User: A glutamate on the target faces both a lysine and a tyrosine of a 65-residue minibinder. The target is an AcrR family transcriptional regulator from Weeksellaceae, possibly just one domain of it.

Target sequence: MKTKDLIIAVSSELLTEKGYNAFSYADISDRIKIKKASIHYYFPTKTDLGIAIIENHKTKIESLHSKQADLTAFERLHQLGQYYIHLINENKICLMGTLASDGNTIEPALKEKSMEFCQTILQHTIEILNTGIDDNQFKFIENTENKAIEILSSLMGLAQIGRIYPKEKVIEVIQGIVNQLK

Starting binder: MSASEAKKIKDKIYQLLGAAAEAGEEDDDEIIKKAEAILKEFDDDYFVFLKWFGDDLGDLVRARR

A model of the two together, with the target as the first chain:
């Protein structure tokens, strides 16, 4: 186990629970019982940590193409919906949503990495939709990029609303978004 | 499994691995075995949801192999 990777993992949890601006190195230290000096050794600034969190998430999204090679386009979209349902049940929001909310206060280097991450998720979603159209699994009239933005924006917004609105209703809406494309 | 129960299991792993890191014991085989045992406390349905997007804890434990 690398201590650097442990810090990234717990910081990803804190980021999706509290948002980027709201968590601190003290929160990391309290949760995993390591000294703040050890955290500063691996990540001299919070921007350095934020970039590392983004790169970790980006790598996971990029790996989905091969990991989900045997899934249909509908199954891939269903898994994306299930990820957001999981976030809602834990009172979390996705990485893209929290970085967008804080986008006017984060440093330019972190904002640039955040934009690259958002493009990675968008391209993943476009690939799912294009595959589903090609395989006759999806029916919609919109341009695929516009549909992907609509779906991602809806999922992000529903995860945020799920922190203050009845979760059962929000989950029902997510399931409807996925099923309506059949 | 409830979000509260899942958080408790995650915190067990985080605190075990954090203590190992502070003690210079991050490569200890018994710590890895304990972490693997704690991962099994997740129910299968919960762990399956994390499979694609959120299995950082499994990756930490498996990366020592």
């Amino acid at each position: 186990m690398k201590t650097k990777d442990l810090i990234i993992a717990v910081s990803s949890e804190l980021l999706t629970e509290k948002g980027y601006n709201a968590f601190s190195y003290a929160d990391i230290s309290d949760r995993i019982k390591i000294k703040k000096a050890s955290i500063h050794y691996y990540f001299p600034t919070k921007t350095d940590l934020g970039i590392a969190i983004i790169e970790n998430h980006k790598t996971k999204i990029e790996s989905l193409h091969s990991k989900q090679a045997d899934l249909t386009a509908f199954e891939r979209l269903h898994q994306l919906g299930q990820y957001y349902i999981h976030l809602i049940n834990e009172n979390k929001i996705c990485l893209m949503g929290t970085l967008a909310s804080d986008g006017n206060t984060i440093e330019p280097a972190l904002k640039e990495k955040s934009m690259e991450f958002c493009q990675t998720i968008l391209q993943h979603t476009i690939e799912i939709l294009n595959t589903g159209i090609d395989d006759n699994q999806f029916k919609f009239i919109e341009n695929t990029e516009n549909k992907a933005i609509e779906i991602l924006s809806s999922l992000m917004g529903l995860a945020q609303i799920g922190r203050i609105y009845p979760k059962e209703k929000v989950i029902e809406v997510i399931q409807g978004i996925v099923n309506q494309l059949k | 499994m409830s979000a509260s129960e899942a958080k408790k299991i995650k915190d067990k792993i985080y605190q075990l691995l954090g203590a190992a890191a502070e003690a210079g014991e991050e490569d200890d085989d018994e710590i890895i075995k304990k972490a693997e045992a704690i991962l099994k406390e997740f129910d299968d349905d919960y762990f399956v949801f994390l499979k694609w997007f959120g299995d950082d804890l499994g990756d930490l434990v498996r990366a020592r192999r």

How do they fit together?

Advisor: That glutamate is target E90, which forms a salt bridge with binder K10 and a hydrogen bond with binder Y46. The binder's first helix lies along target L6, A9 and I32, and its third reaches target L64, Y83 and H86. All structures and outcomes here come from a structural model, so they are plausible but unverified predictions.

User: What does G18F/L60Q do to the binder?

Advisor: It is a large predicted loss, with no reliable pose. G18, in helix 1, grazes target L6 and I32, where a ring may not fit. L60, in helix 4, covers target D5, L6 and A9, and glutamine makes that contact more polar. The starting design remains the parent sequence.

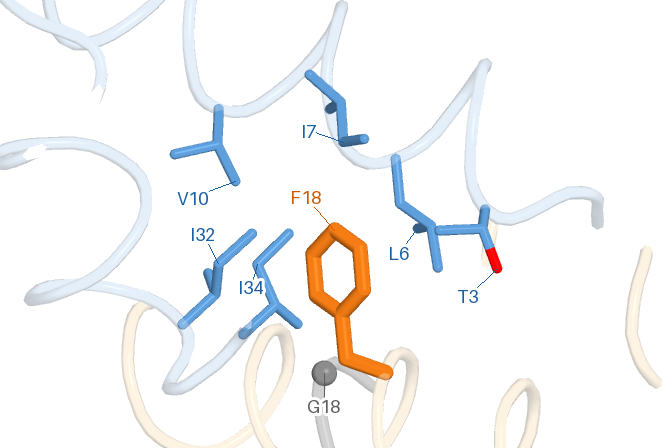
G18F near target L6, I32 and I34, with the old side chain gray, the new one orange and target residues blue. In every panel, a dashed line is a polar contact in that particular model; only those that persist from model to model count as bonds in the text.

User: And L50F/L60I?

Advisor: This ranks far lower, and its placement is uncertain. L50, in helix 3, rests on target H86. Both mutations stay hydrophobic, so shape may be the trouble: phenylalanine is larger, and isoleucine branches close to the backbone.

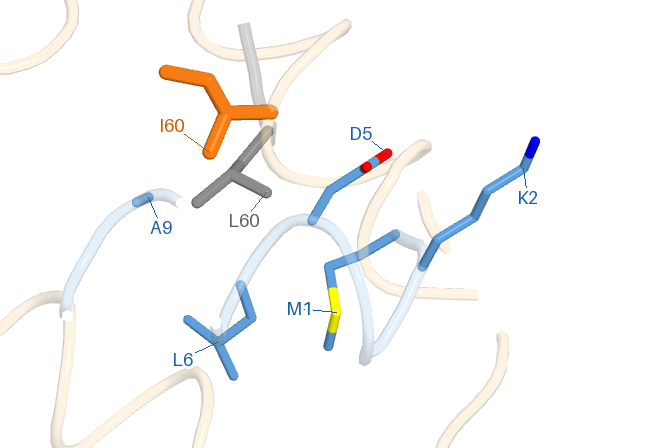
L60I laid onto the earlier pose, near target D5, L6 and A9.

User: What about A21V/R64K?

Advisor: It is predicted to be advantageous and becomes the parent sequence. In helix 1, A21 touches target T3, while valine also reaches I34, plausibly adding nonpolar burial. Loop residue R64 only brushes target M1, and lysine makes no lasting contact. Some contacts disappear, including binder E22's hydrogen bond to target S38. Neither mutation is tested alone.

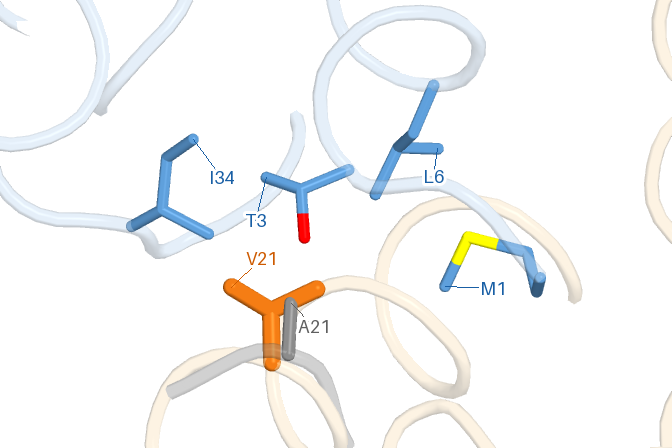
A21V with target T3, L6 and I34.

User: How does D11Q/F49Y compare?

Advisor: It ranks far lower. Neutral glutamine gives up D11's salt bridge from helix 1 to target R31. Tyrosine keeps F49's packing on target Y83 and H86, but binder W52 loses target K67 and binder F53 loses target L64. Both the missing charge and the looser helix 3 could contribute.

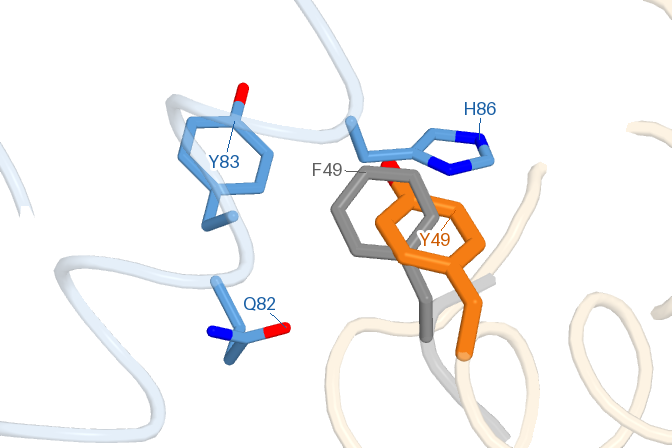
F49Y beside target Q82, Y83 and H86.

User: What happens with A3Y/Y14L?

Advisor: The model predicts heavy damage and gives no dependable complex. Y14 spreads from helix 1 over target L6, A9, V10, E13 and I32, a surface leucine probably cannot cover. A3 sits against target E90, where tyrosine adds considerable bulk.

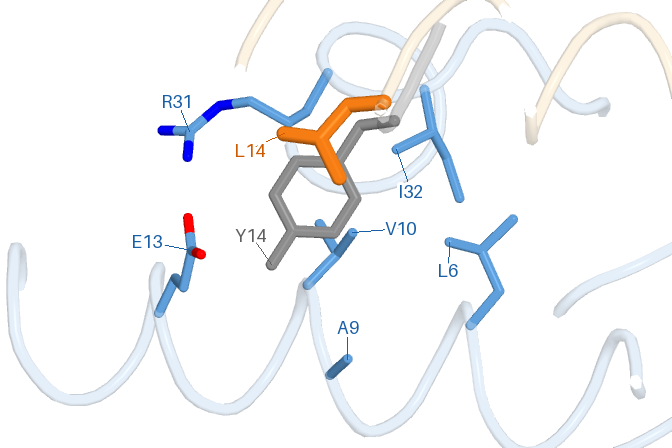
Y14L among target L6, A9, V10, E13 and I32.

User: And Q15W/F49N?

Advisor: A large predicted loss, with the binding mode unresolved. Q15 only skims target R31, I32 and K33, so tryptophan has little existing contact to build on. Asparagine removes the ring that lies against target Y83 and H86.

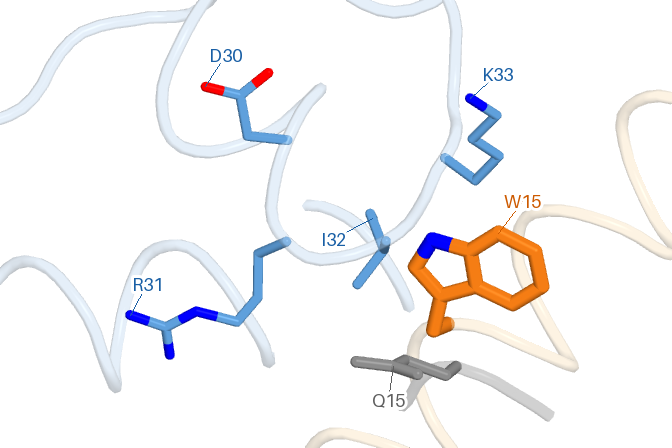
Q15W near target R31, I32 and K33.

User: What does W52Q/D56M do?

Advisor: It ranks far below the parent sequence, without a trustworthy pose. W52 packs against target L64, K67 and Q68, and glutamine offers less nonpolar surface. In helix 4, D56 touches target A9, hydrogen-bonds to target N56 and pairs with K60. Methionine cannot reproduce those polar links.

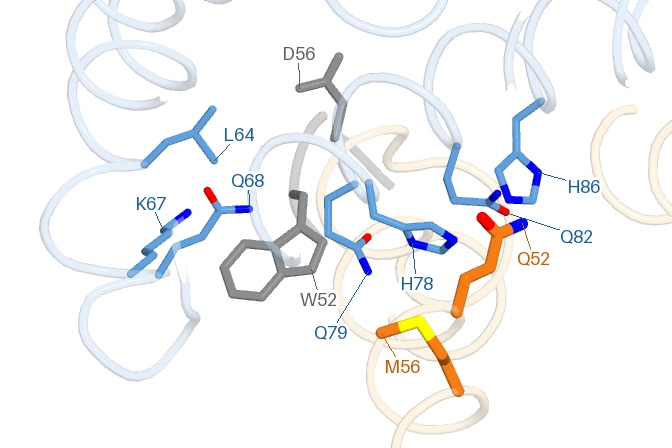
W52Q/D56M laid onto the earlier pose, with target L64, K67 and Q68.

User: How about D11E/Y14L?

Advisor: It is predicted to be severely damaging, and docking is uncertain. Glutamate keeps the charge facing target R31, though with a longer reach. Y14L appears again, which casts suspicion on the loss of the ring without isolating it.

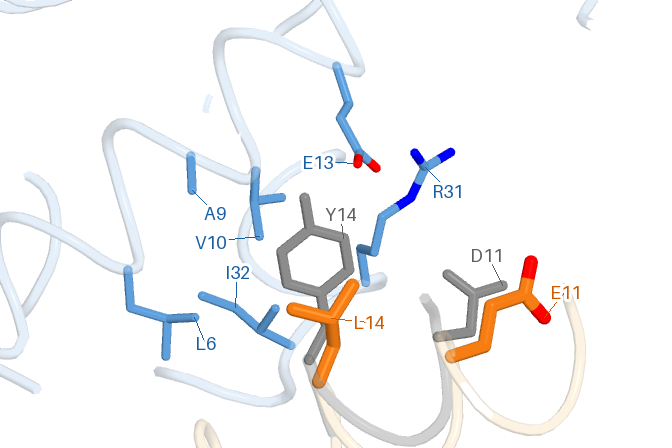
Y14L/D11E with target L6, E13, R31 and I32.

User: And E22F/W52L?

Advisor: This variant ranks far lower, with no settled pose. E22, in helix 1, packs on target I34 and hydrogen-bonds to the backbone of K35, a bond phenylalanine's side chain cannot make. Leucine shrinks the group facing target L64, K67 and Q68. Either could be responsible.

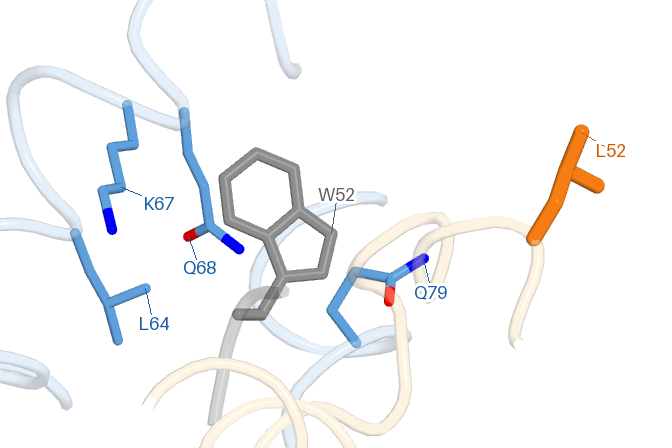
W52L laid onto the earlier pose, near target L64, K67, Q68 and Q79.

User: What about Q15L/F49P?

Advisor: The predicted loss is large, and no convincing complex forms. Leucine puts a nonpolar group near target R31 and K33. Proline removes the aromatic contact with target Y83 and H86 and may distort helix 3.

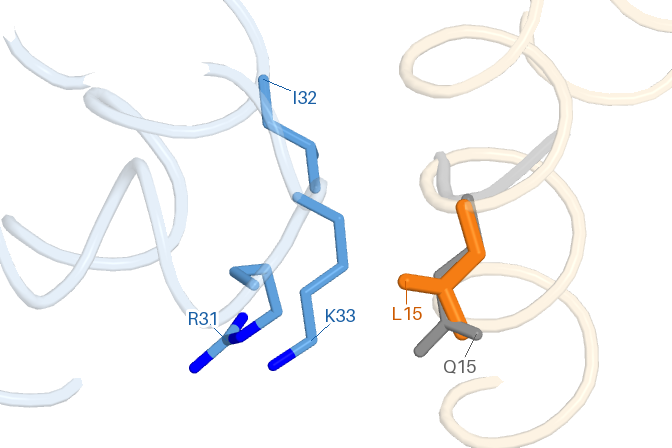
Q15L beside target R31, I32 and K33.

User: How does G18S/E22P fare?

Advisor: It ranks much lower and cannot be placed reliably. Serine adds a hydroxyl close to hydrophobic target L6, I32 and I34. Proline drops E22's bond to the target K35 backbone and could bend helix 1.

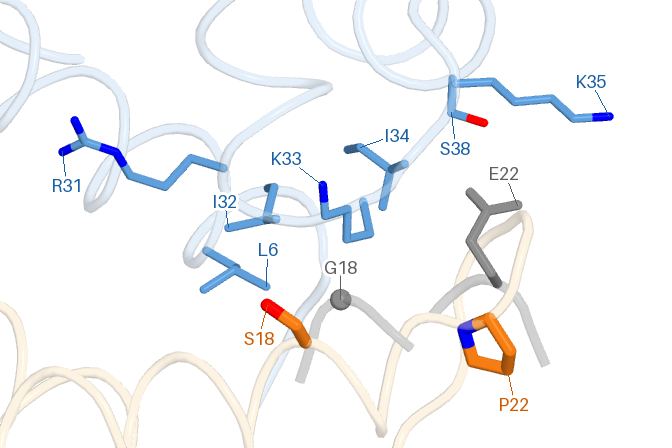
G18S/E22P with target L6, I32, I34 and K35.

User: And D11M/Y14E?

Advisor: It is predicted to be highly damaging, again with an uncertain pose. Methionine cannot form the salt bridge to target R31. Glutamate replaces Y14's ring with a negative charge beside target E13 and a largely nonpolar patch, probably a poor match for both.

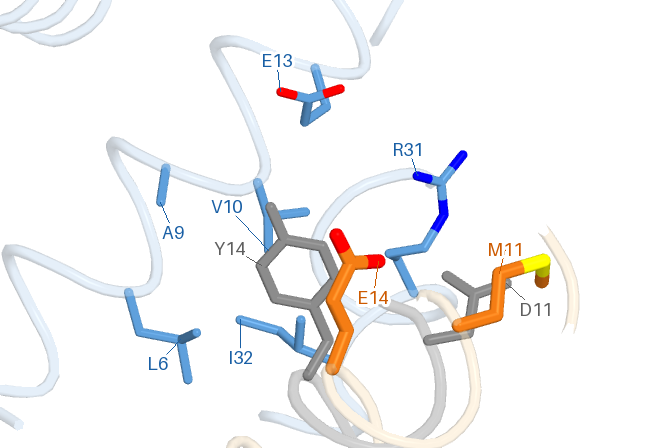
Y14E/D11M among target L6, V10, E13, R31 and I32.

User: What does A6I/W52L do?

Advisor: It is a predicted gain and becomes the parent sequence. In helix 1, A6 hardly reaches target E90, whereas isoleucine packs against it. L52 keeps target L64 and trades K67 and Q68 for Q79. Binder Y14 gains a hydrogen bond to target E13, binder Y46 packs on E90, and the binder K51 backbone bonds to target K67.

Leucine can therefore work at position 52. That points toward E22F in the earlier loss, although A6I might be compensating here.

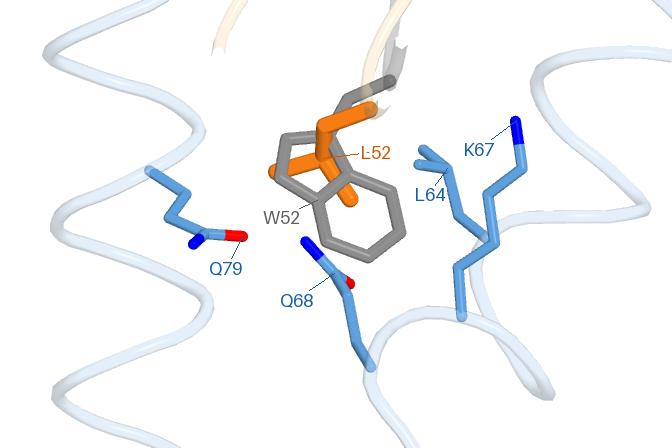
W52L with target L64, K67, Q68 and Q79.

User: How about G54S/D56E?

Advisor: It ranks far below the new parent sequence, with no credible pose. G54, in a loop, lightly touches target K60 and may need a backbone shape that serine disfavors. Glutamate retains D56's charge, but its length could misalign the bonds to target N56 and K60.

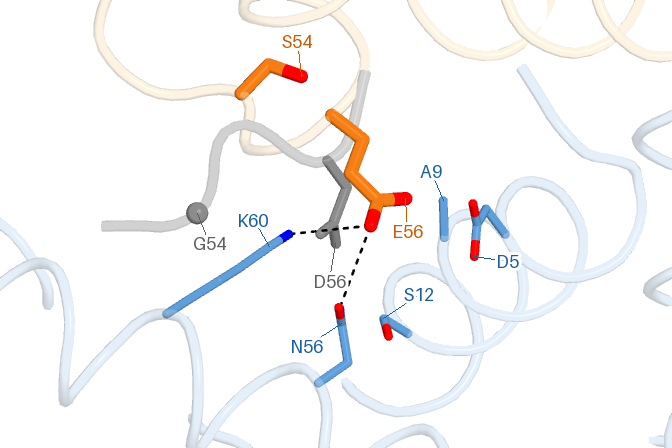
D56E/G54S near target A9, N56 and K60.

User: And F42L/L57I?

Advisor: A large predicted loss, with the complex poorly defined. Neither F42, in a loop, nor L57, in helix 4, has a persistent target contact, so the interface does not explain it. The binder's own packing may suffer.

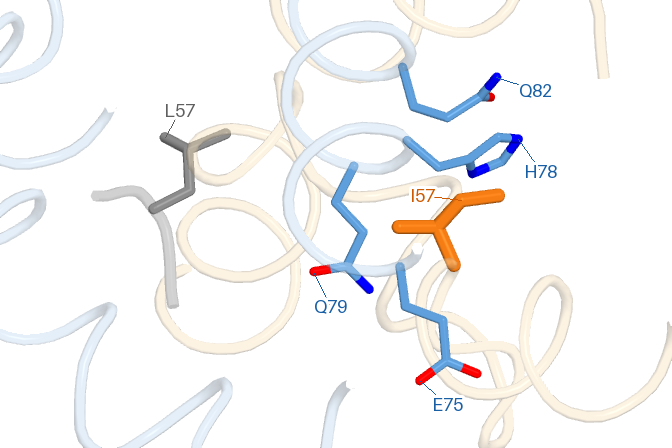
L57I laid onto the earlier pose, with target E75, H78, Q79 and Q82.

User: Which design comes out best?

Advisor: The one carrying A6I/A21V/W52L/R64K, which ranks far higher than the start and has a confidently predicted interface.

Final binder: MSASEIKKIKDKIYQLLGAAVEAGEEDDDEIIKKAEAILKEFDDDYFVFLKLFGDDLGDLVRAKR

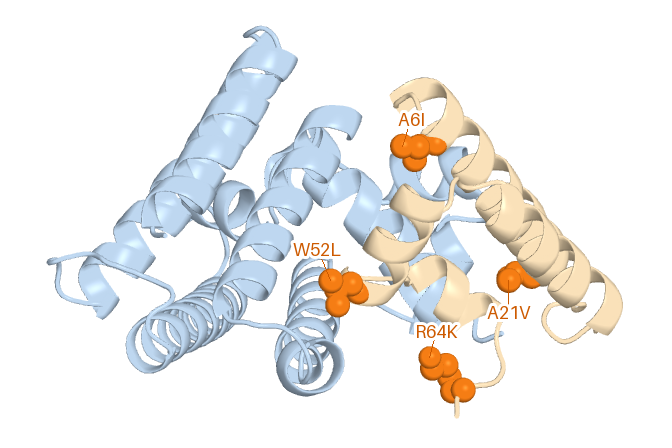
The final complex, with the target pale blue, the binder pale orange and side chains that differ from the start as orange spheres.

User: What does this target want from a binder?

Advisor: On helix 1, the predictions favor aromatic Y14 over the target L6, A9, V10 and I32 patch, with its hydroxyl available to E13. They favor modest hydrophobic groups at binder positions 6 and 21, against target E90 and T3/I34. Binder K10 pairs with target E13 and E90, D11 with target R31, and E22 with the target K35 backbone.

On helix 3, the favored design sets Y46 against target E90, F49 against target Y83 and H86, and L52 and F53 against target L64 and Q79. On helix 4, acidic D56 and D59 meet target K60, while L60 covers target L6.

The predictions argue against replacing Y14's ring or G18, removing the acids at 11, 22 and 56, and putting proline in these helices. Even conservative swaps appear in large losses. Since every variant pairs two mutations, these preferences for individual positions remain inferences.